User: A phenylalanine sits among the strands of a site on the DUF6916 family protein from Spartinivicinus, and I have a nanobody to pair with it.

Target, possibly one domain of the protein: MLATLTHQDFNKEINTPFIIKTNKSELILELAEVKVLRKAQGENQRDQFSLLFKGDAECFLPQQIYQLNHEIMGELSLFLVPVGRDHQSDHIQEGAYLYEAVFT

Starting nanobody: QVQLQESGGGLVQAGGSLRLSCAASGSISSFFLTGWYRQAPGKEREFVAGIYNLDYTIYADSVKGRFTISRDNDTVYLQMNSLKPEDTAVYYCAAIEAEGGAAGEATEYWGQGTQVTVSS

A model of the two together, with the target as the first chain:
Amino acid sequence: MLATLTHQDFNKEINTPFIIKTNKSELILELAEVKVLRKAQGENQRDQFSLLFKGDAECFLPQQIYQLNHEIMGELSLFLVPVGRDHQSDHIQEGAYLYEAVFT
Amino acid sequence: QVQLQESGGGLVQAGGSLRLSCAASGSISSFFLTGWYRQAPGKEREFVAGIYNLDYTIYADSVKGRFTISRDNDTVYLQMNSLKPEDTAVYYCAAIEAEGGAAGEATEYWGQGTQVTVSS
Repeated sequence: MLATLTHQDFNKEINTPFIIKTNKSELILELAEVKVLRKAQGENQRDQFSLLFKGDAECFLPQQIYQLNHEIMGELSLFLVPVGRDHQSDHIQEGAYLYEAVFT
Repeated sequence: QVQLQESGGGLVQAGGSLRLSCAASGSISSFFLTGWYRQAPGKEREFVAGIYNLDYTIYADSVKGRFTISRDNDTVYLQMNSLKPEDTAVYYCAAIEAEGGAAGEATEYWGQGTQVTVSS
């Protein structure tokens, strides 16, 4: 399941929504970036990579495991770490929370 | 089952340094993520620094350039320099064991925490 997913699988889904359902609402995380961290050293290992998700500017997700649902990739349990806000130079008025998931 | 024990906390003046240590009762070198978190009164626990099992280190923006995480076998360290009053918090060591990735099999181990107080 997660052990068989690769960065190429997620590259196809950049800019698509991953949904977290809570008891009162749905929270949308957009997959913003896929980054290769380390190339595989053997045939039975995948490349290690990270995903960067862009969330809402108003709703903060504390670090924990979240159940994400995606139209193509299905149900994923990901450990998300809040790593900052999206304050790219042209968006002073809006800073979405950013979250990282690492696949090892 | 792994038990984590933090040490090295205390009272320090602003600009000072502390080194936190986290000793594990078992092997944690292959764990998905080992690292440090902190919680100030009335605030959510926040990530500080971590080492993934691929030697990838990550820091919260608020501590970059001041804090350094490292690991020696099954002991994880946090060197905290140029401390500020806003670094005052209980610091927790954590180790995350994930089987076959992070798919529902992740187990989190947390220490009891060590108080860091930075006076101005």

What are your answers based on?

Expert: All structures and outcomes are computed, with none measured experimentally. Numbering runs sequentially along each chain, without an antibody scheme. Each variant is made from and compared with the best design so far, the incumbent.

User: Where does the G100N, G101A variant stand against the start?

Expert: Ahead in predicted binding, so it becomes the incumbent. The start has no reliable placement on the target. Now, in CDR3, binder Asn100 rests on target Phe103. Binder Ala101 makes backbone-to-backbone hydrogen bonds with target Phe79 and Val102 and nestles against target Ala101, Val102 and Phe103. Replacing two glycines may steady the loop for this pairing, though neither edit can be credited alone.

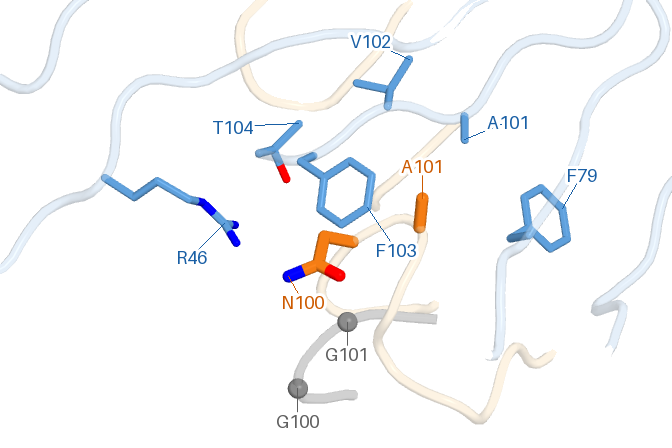
G100N and G101A beside target Phe79, Val102 and Phe103, with old side chains gray, new ones orange and target residues blue. The close-ups each come from a single predicted structure, whose polar contacts are dashed; the text follows the consensus of the predictions, so the two can differ.

User: Do N53Q and A101M tighten or loosen the complex?

Expert: They loosen the modelled complex greatly, and no dependable pose remains. Binder Asn53 in CDR2 only grazes target Thr104, whereas binder Ala101 lies tight against the target's strands. Methionine may be too long for that space, although N53Q could contribute.

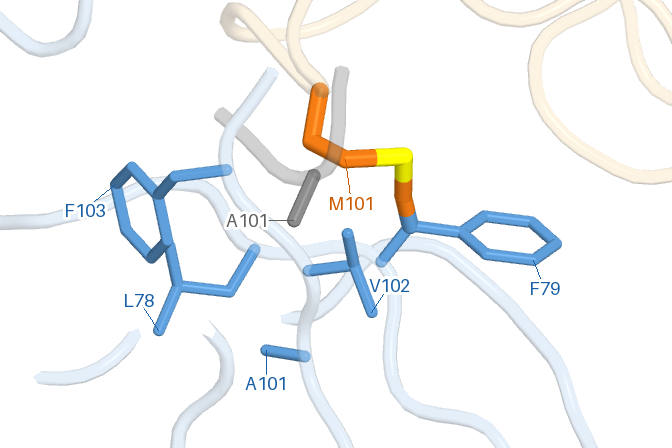
A101M beside target Phe79, Ala101, Val102 and Phe103.

User: Does A102Y favour or disfavour binding?

Expert: Neither, by prediction, so the incumbent stays. Binder Ala102 touches target Phe103, and tyrosine extends that contact to the helical Leu2 and Ala3. However, binder Asp61 and Glu99 lose backbone hydrogen bonds to target Val83 and Thr104, respectively, perhaps cancelling the gain.

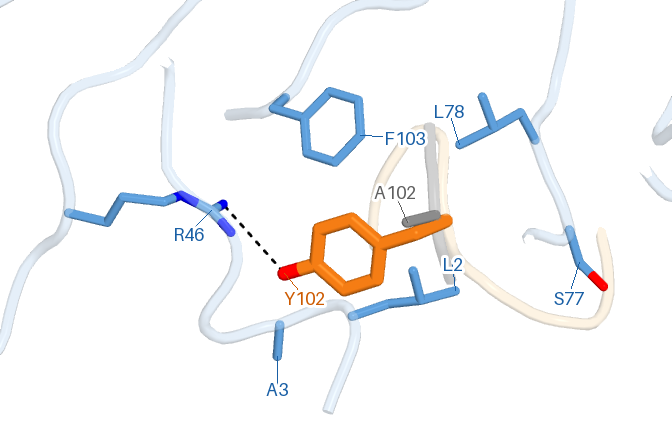
A102Y beside target Leu2, Ala3 and Phe103.

User: Where does Y52I with E105D stand?

Expert: Far behind the incumbent in predicted binding, with its placement uncertain. Binder Tyr52 in CDR2 lies against target Val102, while binder Glu105 in CDR3 merely brushes target Ile65. Branched isoleucine may be a poor substitute for the flat ring, but the two effects cannot be separated.

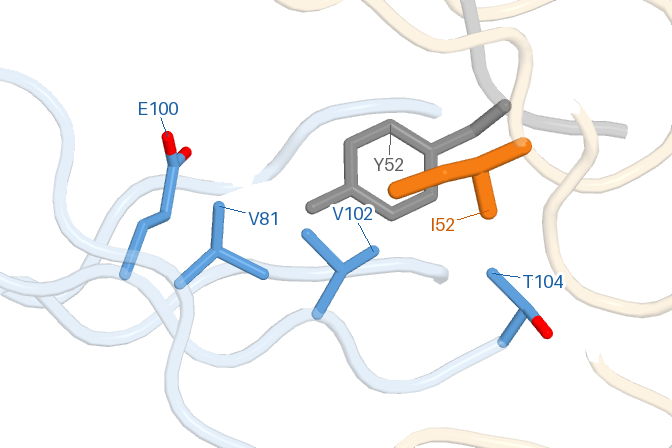
Y52I beside target Val81, Val102 and Thr104.

User: Does L33R tighten or loosen the complex?

Expert: It loosens it sharply in the model, leaving no trustworthy pose. Binder Leu33 in CDR1 lightly touches target Gln63, Phe79 and Val81. Arginine probably brings too much length and an unpaired charge to this mostly hydrophobic patch. Even a position with little contact can restrict what fits.

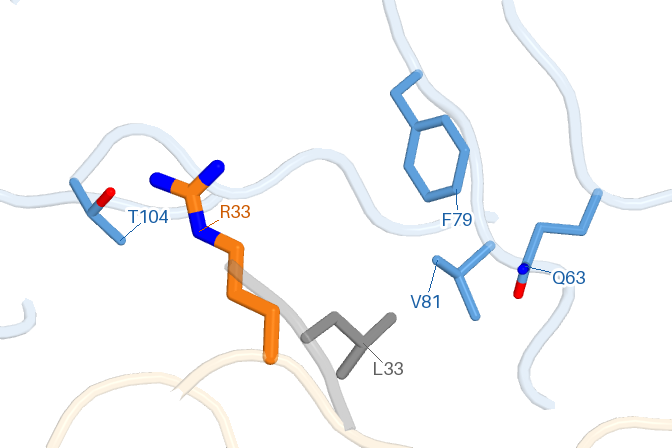
L33R beside target Gln63, Phe79 and Val81.

User: Comment on whether Y52L, L54Y and N100S favour binding.

Expert: They strongly disfavour predicted binding, and the nanobody no longer docks convincingly. In the incumbent, Tyr52 meets target Val102, Leu54 meets target Gln48 and Thr104, and Asn100 meets target Phe103. All three edits reshape packing around the target's C-terminal end, so any could be responsible.

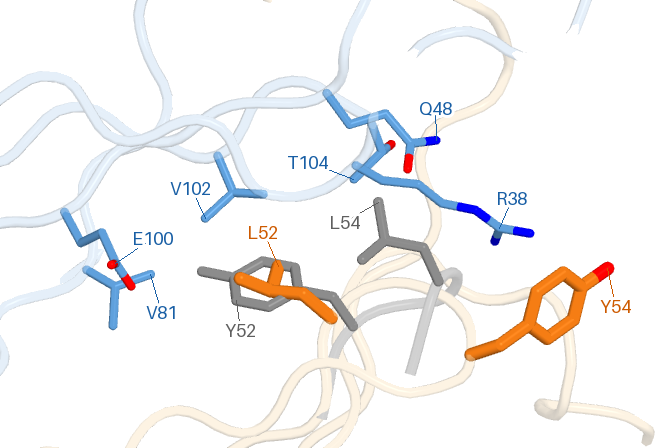
Y52L and L54Y beside target Gln48, Val102 and Thr104.

User: How does N100I with E108F compare with the incumbent?

Expert: It falls far behind in the prediction and lacks a reliable pose. Binder Asn100 lies on target Phe103, and binder Glu108 in CDR3 skims target Gln63 and Phe79. Adding hydrophobic side chains near aromatic rings is apparently not enough; isoleucine's branching might also disturb the loop.

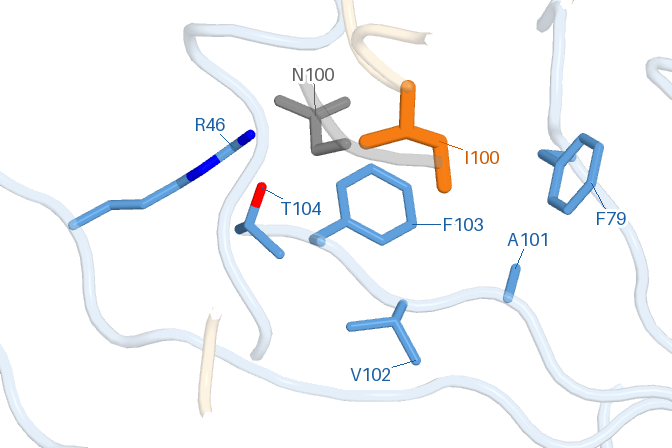
N100I beside target Arg46, Phe103 and Thr104.

User: Is the complex tighter or looser with L33Y, A101S and A102P?

Expert: Looser in the model, with no clear placement. Tyrosine adds bulk where binder Leu33 grazes target Phe79, and the other edits replace two alanines touching target Phe103. Serine adds polarity there, while proline may bend the backbone next to the hydrogen bonds of binder Ala101. Their separate costs are unknown.

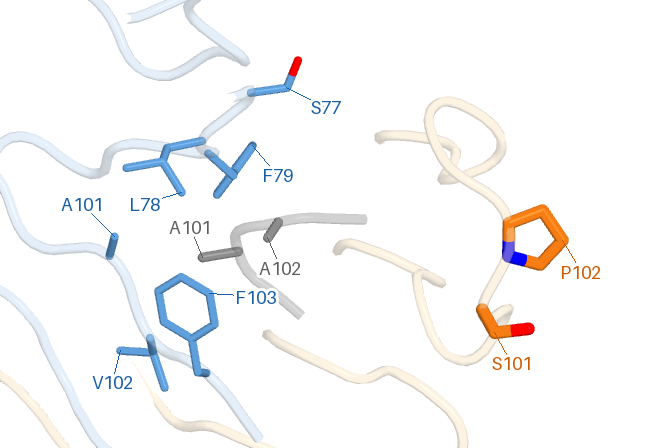
A101S and A102P beside target Phe79, Val102 and Phe103.

User: Do L54N and A106I favour or disfavour binding?

Expert: They favour predicted binding, and both enter the incumbent. Binder Asn54 keeps leucine's contacts with target Gln48 and Thr104, adding a hydrogen bond to Gln48 and another from its backbone to target Arg38. In CDR3, Ile106 retains alanine's contact with target Phe79 and also reaches target Ile65. Binder Glu99 loses its backbone bond to target Thr104, but matching polar with polar and hydrophobic with hydrophobic seems to outweigh that.

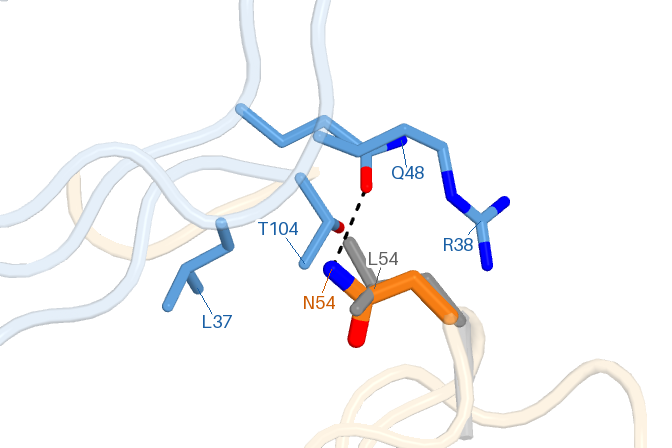
L54N beside target Arg38, Gln48 and Thr104.

User: Where do N54D and E105I leave the design?

Expert: Far behind the incumbent in computed binding, without a credible pose. Aspartate lacks the amide donor of binder Asn54, which may matter for its bond to target Gln48, however attractive nearby target Arg38 looks. The other edit removes a charge from binder Glu105, which hardly touches target Ile65, and could share the blame.

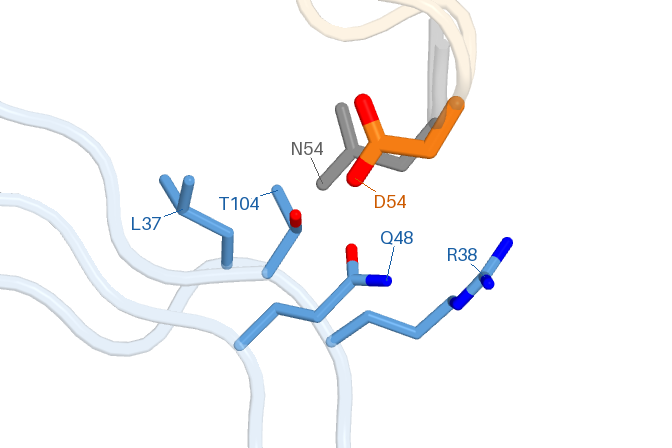
N54D beside target Arg38 and Gln48.

User: On this incumbent, does A102Y tighten or loosen the complex?

Expert: It tightens the modelled complex and is kept. Binder Tyr102 again adds target Leu2 and Ala3 to alanine's contact with Phe103. This time binder Asn100 also gains packing on target Thr104 and a hydrogen bond to its backbone, although binder Ala101 loses its bond to target Val102. The same edit is neutral in the earlier background, so its value appears to depend on how the rest of the interface settles.

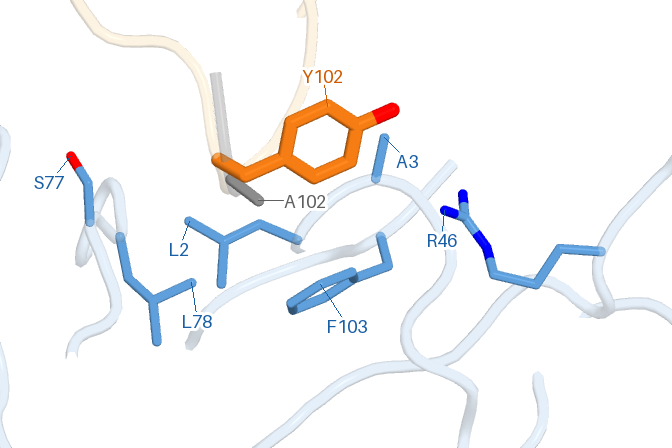
A102Y beside target Leu2, Ala3, Leu78 and Phe103.

User: Comment on whether F32Y, I106P and E108K favour binding.

Expert: They heavily disfavour it in the prediction. In CDR1, binder Tyr32 keeps the ring contact with target Phe79 and adds a hydrogen bond to the backbone of target Val102. Binder Pro106 still meets target Ile65 and Phe79, and Lys108, like glutamate, grazes target Gln63. Binder Ala101 loses its packing against target Val102, but the contacts hardly explain so large a drop.

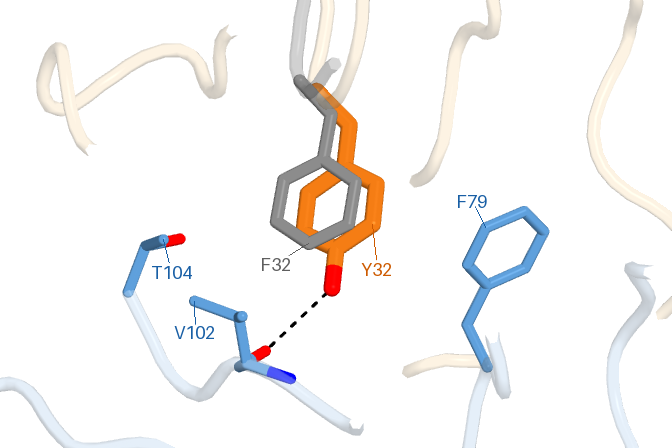
F32Y beside target Phe79, Val102 and Thr104.

User: Where does F32Y with A103V stand?

Expert: About level in predicted binding, so neither edit is kept. Binder Tyr32 again adds its bond to target Val102, and framework Asp61 gains one to the backbone of target Arg85. Binder Val103, like alanine, only skims target Ile65 and Ser77. This suggests that the previous variant suffers from I106P or E108K, and that extra hydrogen bonds need not bring a gain.

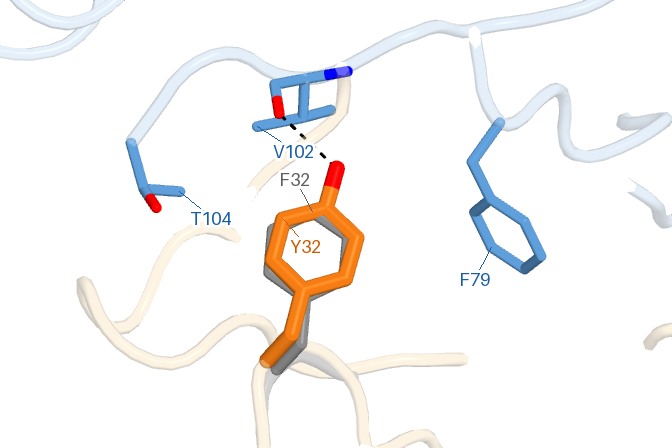
F32Y with target Phe79 and Val102 nearby.

User: Do Y56D and I106L tighten or loosen the complex?

Expert: They loosen it severely in the model, and the pose becomes uncertain. Binder Tyr56 in CDR2 hydrogen-bonds to target Lys35 and covers target Leu37 and Val102. Aspartate removes that ring and may repel target Glu100. Leucine also changes the shape offered to target Ile65 and Phe79, so the cause is not isolated.

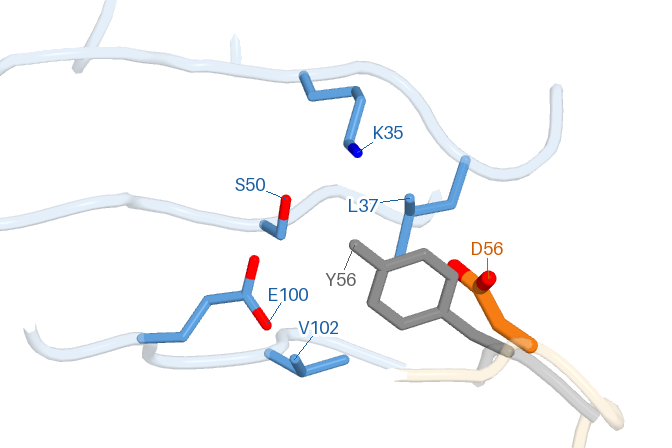
Y56D beside target Lys35, Leu37, Glu100 and Val102.

User: Are F32W and I58D favourable or unfavourable?

Expert: Very unfavourable for predicted binding, with no convincing docking. Binder Phe32 rests on target Phe79, and Ile58 in CDR2 on target Val81. Tryptophan may crowd the first contact, while aspartate would put a charge against the hydrophobic second.

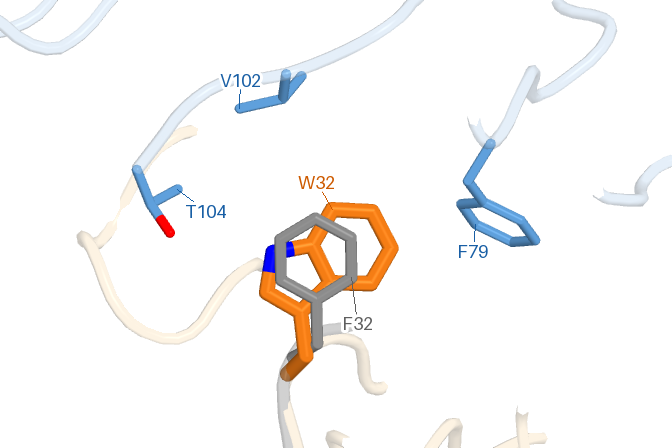
F32W beside target Phe79, Val102 and Thr104.

User: How does the F32Y, A101P, I106L variant compare?

Expert: It trails the incumbent by far in modelled binding. Binder Tyr32 bonds to target Val102, and Leu106 keeps contact with target Ile65 and Phe79. But binder Pro101 loses alanine's backbone bond to target Phe79 and its close packing, and binder Asn100 lets go of target Phe103 and Thr104. Proline has no backbone NH to donate, making it the likeliest cause.

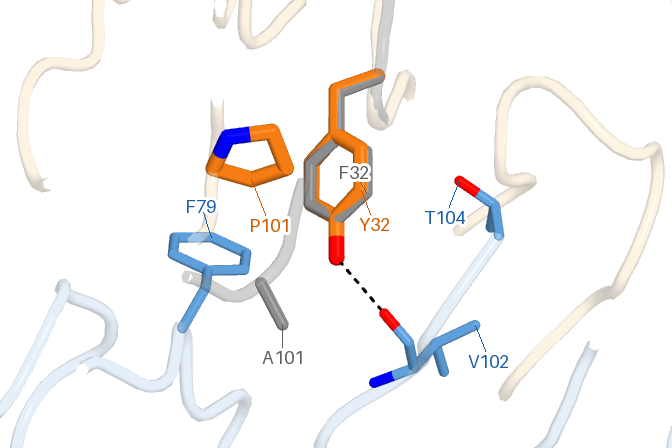
A101P and F32Y beside target Phe79, Val102 and Thr104.

User: Do Y56S and Y102F tighten or loosen the complex?

Expert: They loosen the computed complex greatly. Binder Ser56 only brushes target Leu37, giving up tyrosine's contacts with target Lys35 and Val102. Binder Phe102 keeps target Leu2 and Phe103 but trades Ala3 for Leu78, and binder Asn100 loses target Thr104. New packing of binder Ile58 against target Val83 and Glu100 apparently cannot compensate.

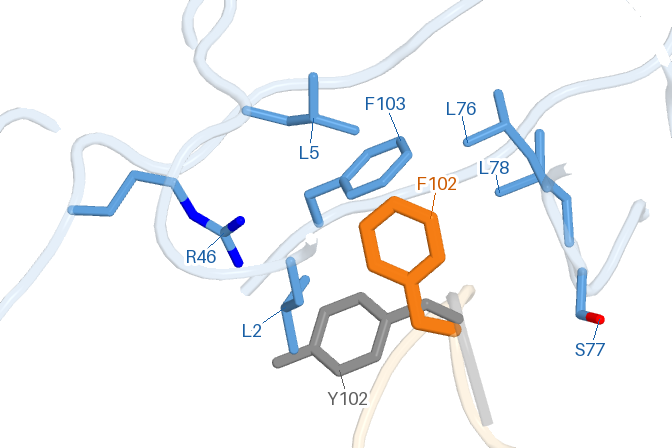
Y102F beside target Leu2, Leu78 and Phe103.

User: Comment on whether Y52M, Y56N and A101Y favour binding.

Expert: They strongly disfavour predicted binding, and no reliable pose emerges. Both CDR2 rings that lie on target Val102 disappear, while a bulky ring replaces binder Ala101 against the target's strands. Lost packing and crowding are both plausible.

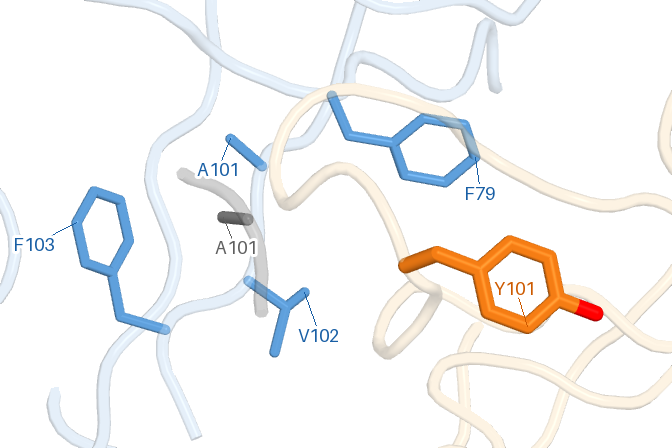
A101Y beside target Phe79, Ala101, Val102 and Phe103.

User: Where does the F32Y, Y52F, G104I variant stand?

Expert: Ahead in predicted binding, and it becomes the incumbent. Binder Tyr32 stays on target Phe79 and adds its bond to the backbone of target Val102. Binder Phe52 keeps a ring on Val102 and also reaches target Thr104. In CDR3, Ile104 grazes target Ser77 as well as Ile65, and binder Asp61 gains a bond to the backbone of target Arg85. Since F32Y with A103V is neutral, Y52F or G104I may matter, but neither is tested alone.

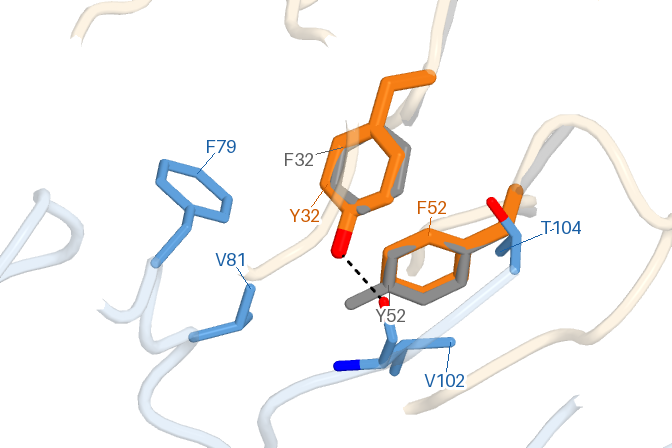
F32Y and Y52F beside target Phe79, Val81, Val102 and Thr104.

User: Which design is best overall?

Expert: This incumbent, predicted to bind far better than the start. It carries F32Y, Y52F, L54N, G100N, G101A, A102Y, G104I and A106I.

Its sequence: QVQLQESGGGLVQAGGSLRLSCAASGSISSFYLTGWYRQAPGKEREFVAGIFNNDYTIYADSVKGRFTISRDNDTVYLQMNSLKPEDTAVYYCAAIEAENAYAIEITEYWGQGTQVTVSS

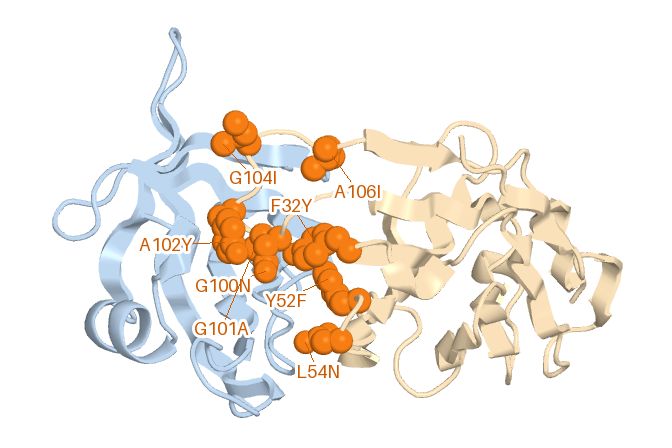
The whole final complex, with the target pale blue, the binder pale orange and side chains that differ from the start as orange spheres.

User: What does this target want from a binder?

Expert: The predictions favour hydrophobic cover for target Phe79, supplied by binder Tyr32, Leu33, Ile96 and Ile106, with a small Ala101 pairing with its backbone. On either side of that alanine, they favour Asn100 against target Phe103 and Thr104, and Tyr102 reaching target Leu2 and Ala3.

In CDR2, they favour aromatic rings at 52 and 56 around target Val102, a neutral amide at 54 beside target Gln48, and hydrophobic Ile58 on target Val81. In the final model, binder Tyr56 hydrogen-bonds to target Glu100 instead of Lys35. The unedited framework contributes too, with Tyr37 on target Gln63, Phe47 on target Val81 and Val83, and Asp61 bonding to target Val83, Arg85 and His87.

They disfavour arginine at binder position 33. Variants with bulk or proline at 101, no ring at 52 or 56, or aspartate at 54 or 58 also fare poorly, though those warnings rest on combined edits and are less certain.